# Side-chain changes in a minibinder against Tdi1

The surface covered by the binder consisted of a helix bearing both nonpolar and polar side chains, together with a neighbouring strand and loop. It belonged to a T6SS immunity protein Tdi1 C-terminal domain-containing protein from Pseudomonadota, and the sequence used may represent a single domain.

Target sequence: MSATYTLMSDAKNHDVPALLAEWKWLIPESDTPLFISAFGDWVFGKPNGSLWVLSLLEGTYEQVAKNSAEYNSLNKSEEWLNRIFIAEWLPIAIQNGLSPGHDECLGWKLHPLLGGKFEVSNLQVFSMLVYQSVVGQLLRQLSLRQPQPPEAPKKPWFKFW

Starting sequence of the 68-residue minibinder: SKTSEQVIDEILAELKKLRGKMTKDEKDFVSLFKTQFDDLKAGGDEIGIAALRYIFEKFHKDFLARIN

Co-folded model of the target and the binder:
Amino acid sequence: MSATYTLMSDAKNHDVPALLAEWKWLIPESDTPLFISAFGDWVFGKPNGSLWVLSLLEGTYEQVAKNSAEYNSLNKSEEWLNRIFIAEWLPIAIQNGLSPGHDECLGWKLHPLLGGKFEVSNLQVFSMLVYQSVVGQLLRQLSLRQPQPPEAPKKPWFKFW
Amino acid sequence: SKTSEQVIDEILAELKKLRGKMTKDEKDFVSLFKTQFDDLKAGGDEIGIAALRYIFEKFHKDFLARIN
Repeated sequence: MSATYTLMSDAKNHDVPALLAEWKWLIPESDTPLFISAFGDWVFGKPNGSLWVLSLLEGTYEQVAKNSAEYNSLNKSEEWLNRIFIAEWLPIAIQNGLSPGHDECLGWKLHPLLGGKFEVSNLQVFSMLVYQSVVGQLLRQLSLRQPQPPEAPKKPWFKFW
Repeated sequence: SKTSEQVIDEILAELKKLRGKMTKDEKDFVSLFKTQFDDLKAGGDEIGIAALRYIFEKFHKDFLARIN
């Protein structure tokens, strides 16, 4: 099967309720999933028109744009796409024979929050359903067991770079 | 009583015996969490191992319910 995998896929192409089942602890019900990335991250729209990203790397749900006009400007920036969606890893993965199909995504064998390195040997193609479920459950359980003040989710900790 | 590590080891041993009844998604789920478990063991991360124990216990219960 040969499919060109782009960075973003429309959420309506997927079984969204199944994919987000393990993320309800973080995502408000009022928010609408719009896109899923090649790495399983999500873009949501709030009723007020703002755009938010669910990051599987950080376990965060944060606003990235005030409205679609700002989002459309940002998503033409290679630097922004690399920072938010690790977009430069997609061509690296494909060059190394890791080409996800329709209901597949790229992901990390050992999650980076548990010490997994950003390197090809830690990268793999997964079922979207499996990866969403694994990461959603893992990050929820870690959050329930670490009530300490955060070490500050410093965006540059995976600073891609 | 048993440690979280011992509980996970016992679940993994039972799942290995039942691998032929697992779907591909279930096999991939177990493989991913086993990778996390092995790394957390090497690092002595008791909080992380306790998180994985909960996840493995839930998966094990759900899997047994599906095949019975």

In the starting model, the binder's second helix lay across Val130 and Val134 of the target helix and reached the target loop running from Lys109 to Leu114. Its third helix met the target helix farther along, at Gln137, Leu138 and Gln141. Each step made one change to the best design so far, called the parent. All structures were modelled, and the effects on binding estimated from them have not been tested by experiment.

Step 1. The change Q36V, in the binder's second helix, left predicted binding about the same. Gln36 had formed hydrogen bonds to the backbone of target Lys109 and His111 while resting against Leu110 and Leu114. A valine side chain cannot make such bonds, but the variant could not be placed reliably on the target, so contacts did not explain the result. Gln36 was retained.

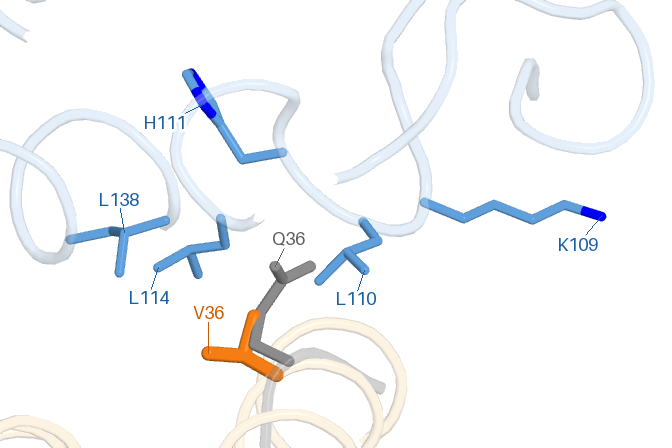
Q36V, with the old side chain in gray, the new one in orange, and target Lys109, Leu110, His111, Leu114 and Leu138 in blue. In every panel, a dashed line is a polar contact in that particular model; some don't hold up in repeat predictions, and the text doesn't count them.

Step 2. With F33W, also in the second helix, computed binding went down. Phe33 had rested on target Val134, whereas the tryptophan variant gave no dependable model of the complex. The larger ring may have been hard to accommodate against the target helix. The parent stayed as it was.

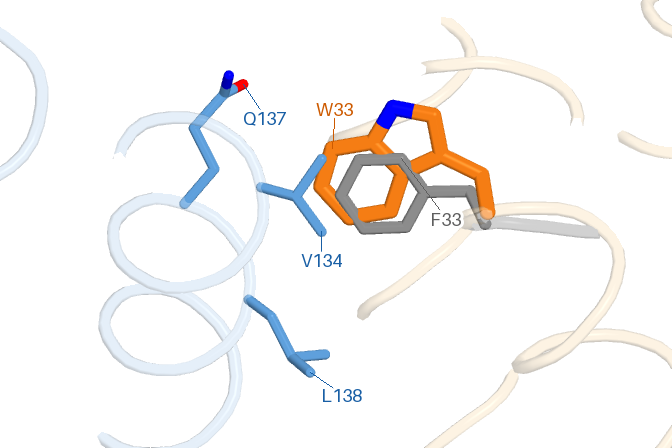
F33W beside target Val134, Gln137 and Leu138.

Step 3. D39I, farther along the second helix, made little difference to predicted binding. Isoleucine touched target Leu110 as aspartate had, and binder Ala50 gained a contact with target Arg145. Pairing a hydrophobic side chain with the leucine thus brought no evident advantage, and the change was set aside.

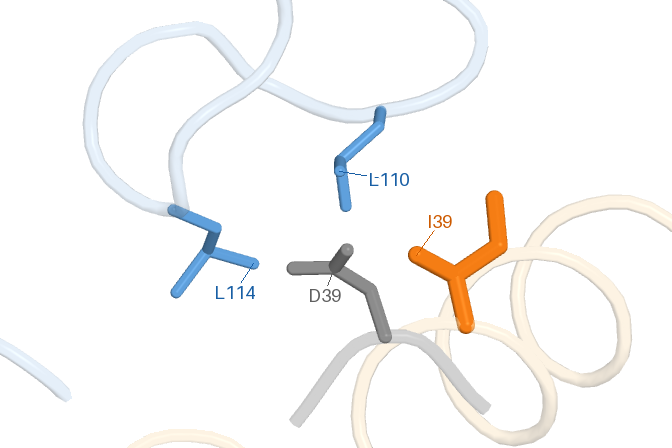
D39I near target Leu110 and Leu114.

Step 4. Y54P, in the third helix, made predicted binding far stronger. Proline kept the contact that tyrosine had made with target Gln141, and binder Leu32, in the second helix, now reached target Tyr131 as well. Proline often disturbs a helix, but here removing the bulky ring may have let the binder settle more favourably against the target. This variant became the parent.

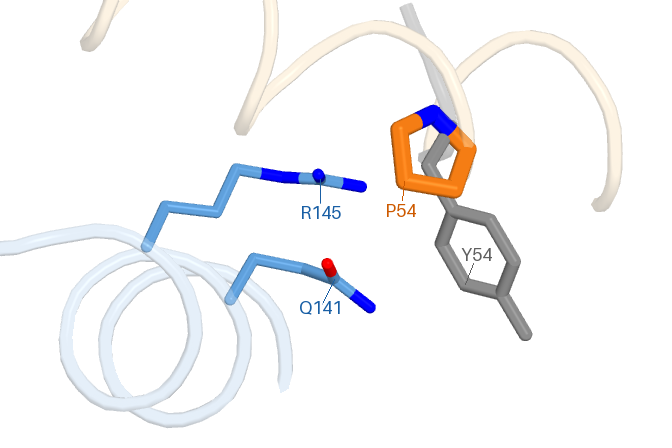
Y54P with target Gln141 and Arg145.

Step 5. After A51E, in the third helix, computed binding fell sharply. Ala51 had lain against target Gln141, while the glutamate instead met target Arg145 and formed a salt bridge. The parent's hydrogen bond from the backbone of binder Ala50 to that arginine disappeared, as did the contact between binder Pro54 and Gln141. The new charge pair apparently could not repay the loss of a close fit, and Ala51 was kept.

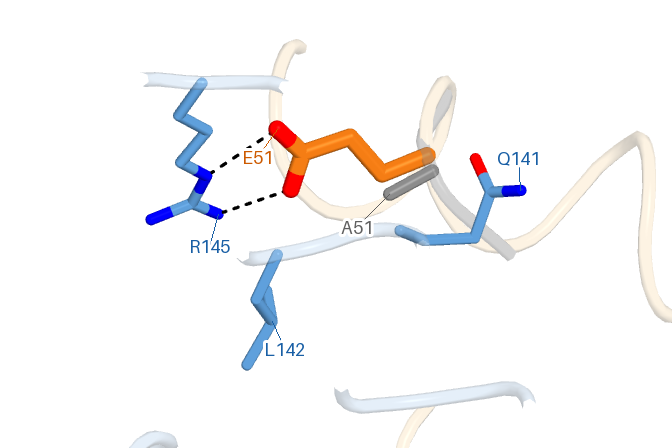
A51E alongside target Gln141, Leu142 and Arg145.

Step 6. D39S, in the second helix, gave stronger predicted binding. Serine touched target Leu110 just as aspartate had, so the contacts offered no direct explanation. A small, neutral side chain may have suited this nonpolar loop. Removal of the charge alone seemed an incomplete reason, since isoleucine had not helped in an earlier parent. Ser39 was carried forward with Pro54.

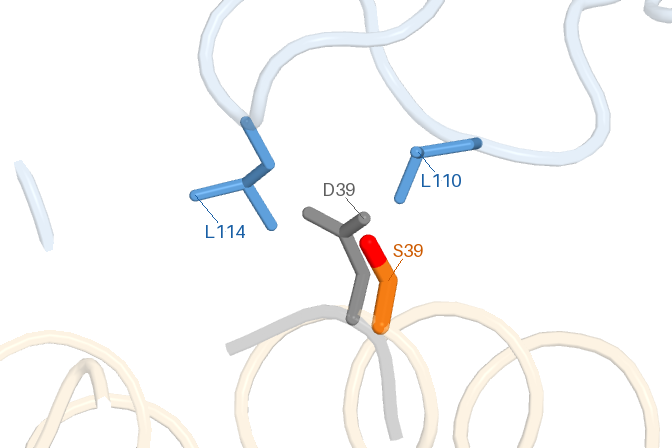
D39S next to target Leu110 and Leu114.

Step 7. When F33A was introduced into the second helix, computed binding went up. Phenylalanine had touched target Val134, yet alanine made no persistent contact with the target. Together with the weaker prediction for tryptophan in step 2, this suggested that bulk at position 33 hindered the fit more than its contact helped. Ala33 joined Ser39 and Pro54 in the parent.

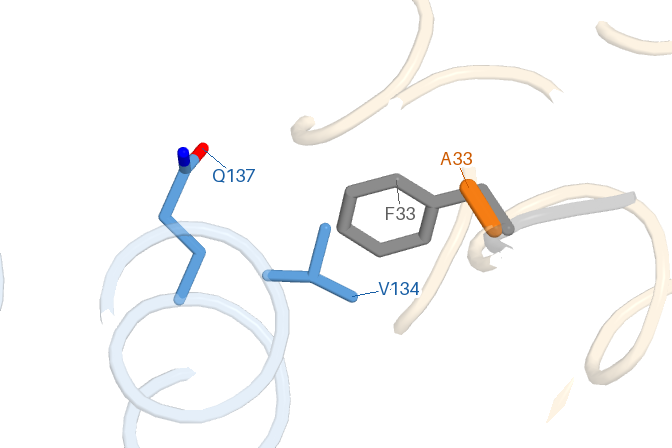
F33A with target Val134 and Gln137.

Step 8. K17R, in the first helix, left computed binding essentially level. Neither lysine nor arginine made lasting contact with the target. The exchange preserved a positive charge away from the interface, which was consistent with its lack of effect, and it was not adopted.

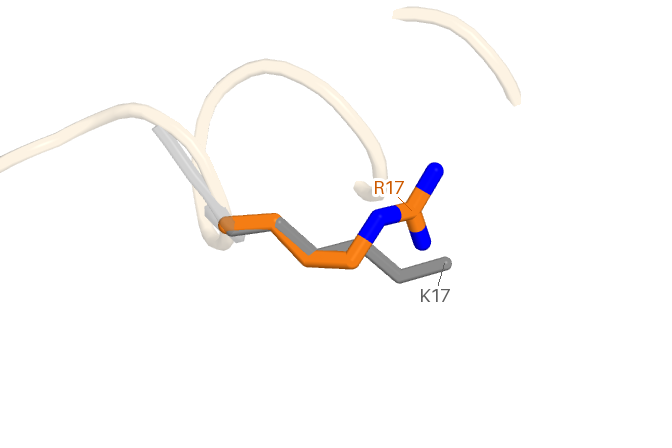
K17R, with no target residue near enough to be drawn.

Step 9. Q36V was made again, in the second helix of the current parent, and this time predicted binding was weaker. The glutamine's hydrogen bonds to the backbone of target Lys109 and His111 were lost, and valine only grazed Lys109, Leu110 and Leu114. Glutamine probably served through both its reach and its amide group, which valine lacks. The contrast with step 1 suggested that the cost of a change can stay hidden until the rest of an interface fits well. Gln36 remained.

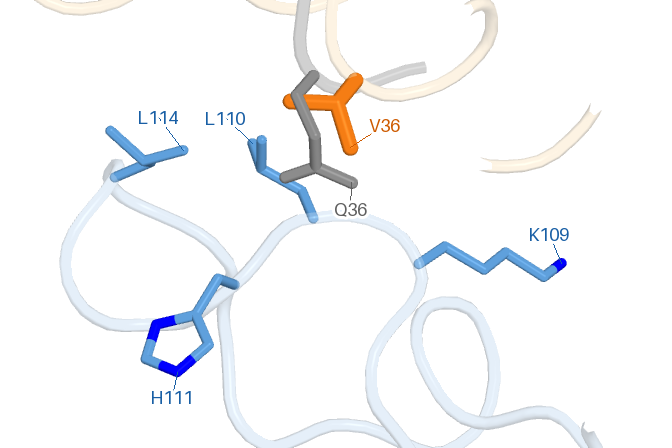
Q36V beside target Lys109, Leu110, His111 and Leu114.

Step 10. D28P, early in the second helix, had no appreciable effect on predicted binding. Proline lay against target Val130 as aspartate had, so that contact did not appear to need a charge. Proline is generally easier to accommodate near the start of a helix, which may explain the tolerance. The parent kept Asp28.

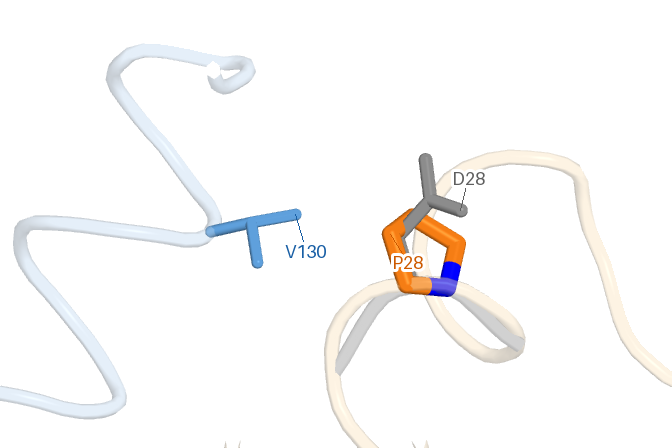
D28P and target Val130.

Step 11. With I55Y, in the third helix, predicted binding became much weaker. Ile55 had nestled among target Gln137, Leu138 and Gln141. Tyrosine still touched the glutamines and added a hydrogen bond to Gln141, but it no longer met Leu138. Elsewhere, binder Thr35 gained a contact with target Leu110, and binder Asp45 formed a salt bridge with target Arg145. Against these gains, binder Asp28 and Phe29 parted from target Val130 and Ser133, respectively, and the backbone of binder Ala50 lost its hydrogen bond to Arg145. Such widespread differences suggested that the large ring had shifted the whole binder. Ile55 was retained.

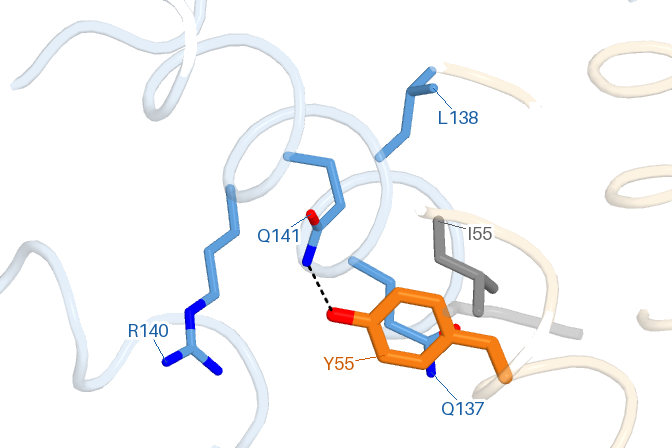
I55Y among target Gln137, Leu138, Arg140 and Gln141.

Step 12. Computed binding held about steady after A50G, in the third helix. This position bonded to target Arg145 through its backbone, and glycine preserved that hydrogen bond. The alanine methyl group therefore seemed to contribute little, but its removal offered no gain and was not carried forward.

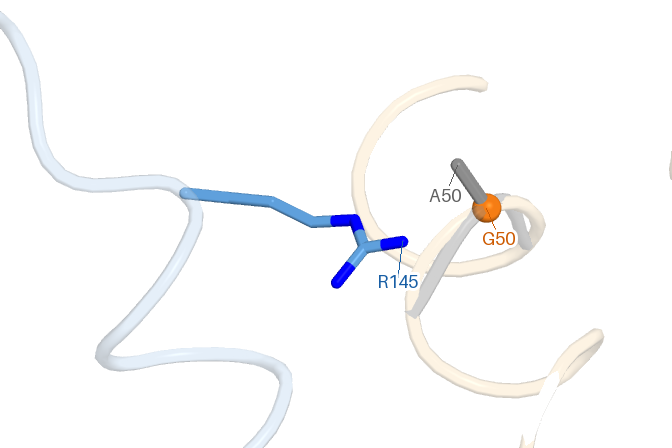
A50G with target Arg145.

Step 13. L40A, in the second helix, left predicted binding much as it had been. Shortening the side chain removed its contact with target Leu114, while binder Leu52 came to rest against target Leu138. The gain may have offset the loss, or the original contact may have mattered little. Leu40 stayed in the parent.

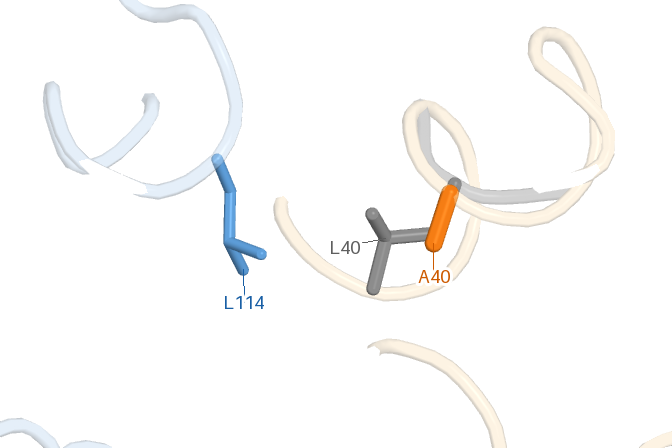
L40A near target Leu114.

Step 14. P54V, in the third helix, produced no clear shift in computed binding. Valine maintained the contact with target Gln141, and binder Ile47 gained one with target Arg145. Because valine served about as well as proline, the large gain in step 4 probably came from replacing tyrosine with something compact, rather than from the special backbone geometry of proline. Pro54 was kept.

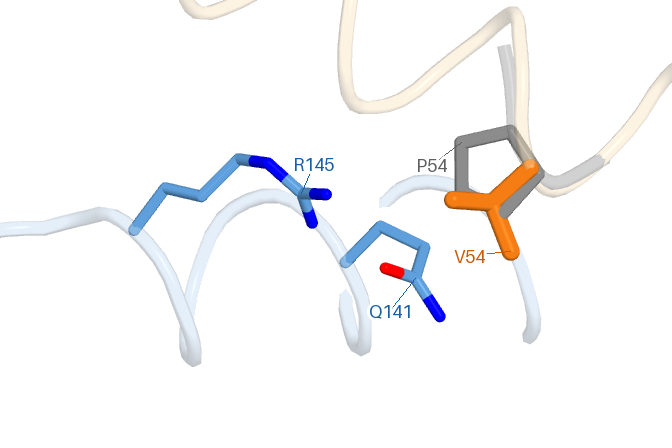
P54V beside target Gln141 and Arg145.

Step 15. L52W, also in the third helix, weakened predicted binding. Leu52 had only brushed target Leu138, whereas tryptophan pressed against both Val134 and Leu138. At the same time, binder Gln36 lost its contact with target Leu114. The added bulk may have improved local packing at the expense of the fit along the target loop, and the change was discarded.

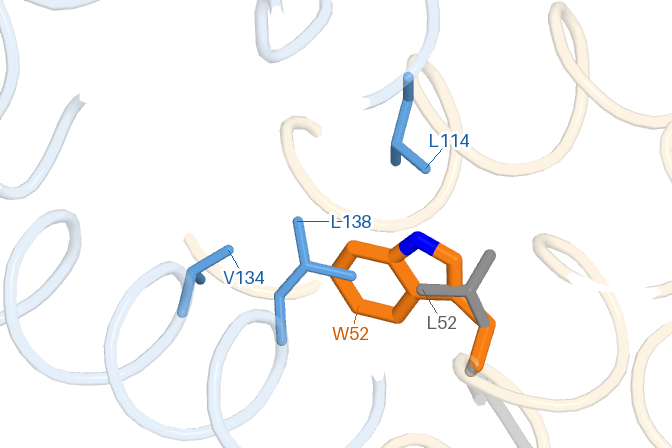
L52W with target Leu114, Val134 and Leu138.

Step 16. After D25P, near the beginning of the second helix, computed binding was practically unchanged. Asp25 had lain against target Val130, which proline scarcely reached. This contact at the edge of the interface appeared to carry little weight, and the parent was left unaltered.

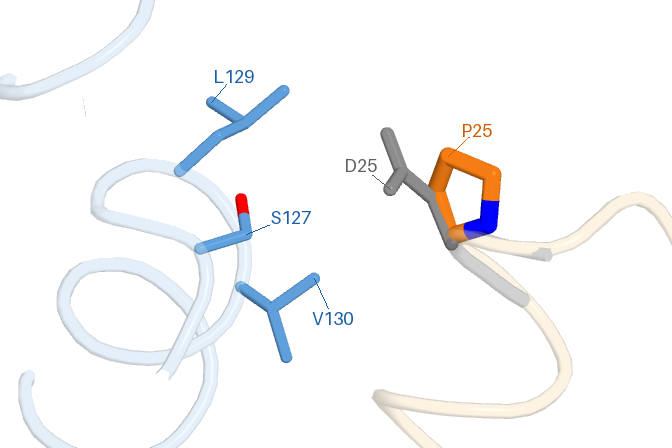
D25P near target Ser127, Leu129 and Val130.

The best design of the series was the parent established in step 7. It carried F33A, D39S and Y54P, and its predicted binding was far stronger than that of the starting design.

Final sequence: SKTSEQVIDEILAELKKLRGKMTKDEKDFVSLAKTQFDSLKAGGDEIGIAALRPIFEKFHKDFLARIN

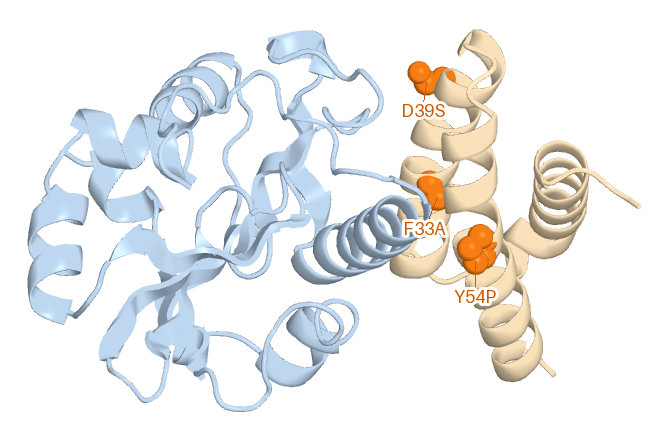
The whole final complex, with the target in pale blue, the binder in pale orange and the side chains that differ from the start as orange spheres.

The final interface was modelled with confidence and rested on two binder helices. In the second, Leu32 lay among target Lys109, Phe126, Tyr131 and Val134, Phe29 covered target Ser133 and Val134, and Gln36 bonded to the backbone of the target loop. In the third, Ala51, Pro54 and Ile55 gathered around target Gln141, the Ala50 backbone bonded to target Arg145, and Lys58 formed a salt bridge with target Glu22. Binder Phe29, Leu32 and Lys58 were never varied, so their importance could be inferred only from their contacts.

For this target, the predictions favoured a binder with glutamine at position 36 to reach the loop backbone and an aliphatic side chain, isoleucine, at 55 to meet target Leu138. Around these they favoured compact residues: alanine at 33 and 51, serine at 39, and proline or valine at 54. Binder positions 17, 25, 28, 40 and 50 tolerated the substitutions tried. The choices to avoid were large aromatic rings at 33, 52, 54 and 55 and glutamate at 51, all of which gave weaker predicted binding than smaller residues, even where they added packing, a hydrogen bond or a salt bridge.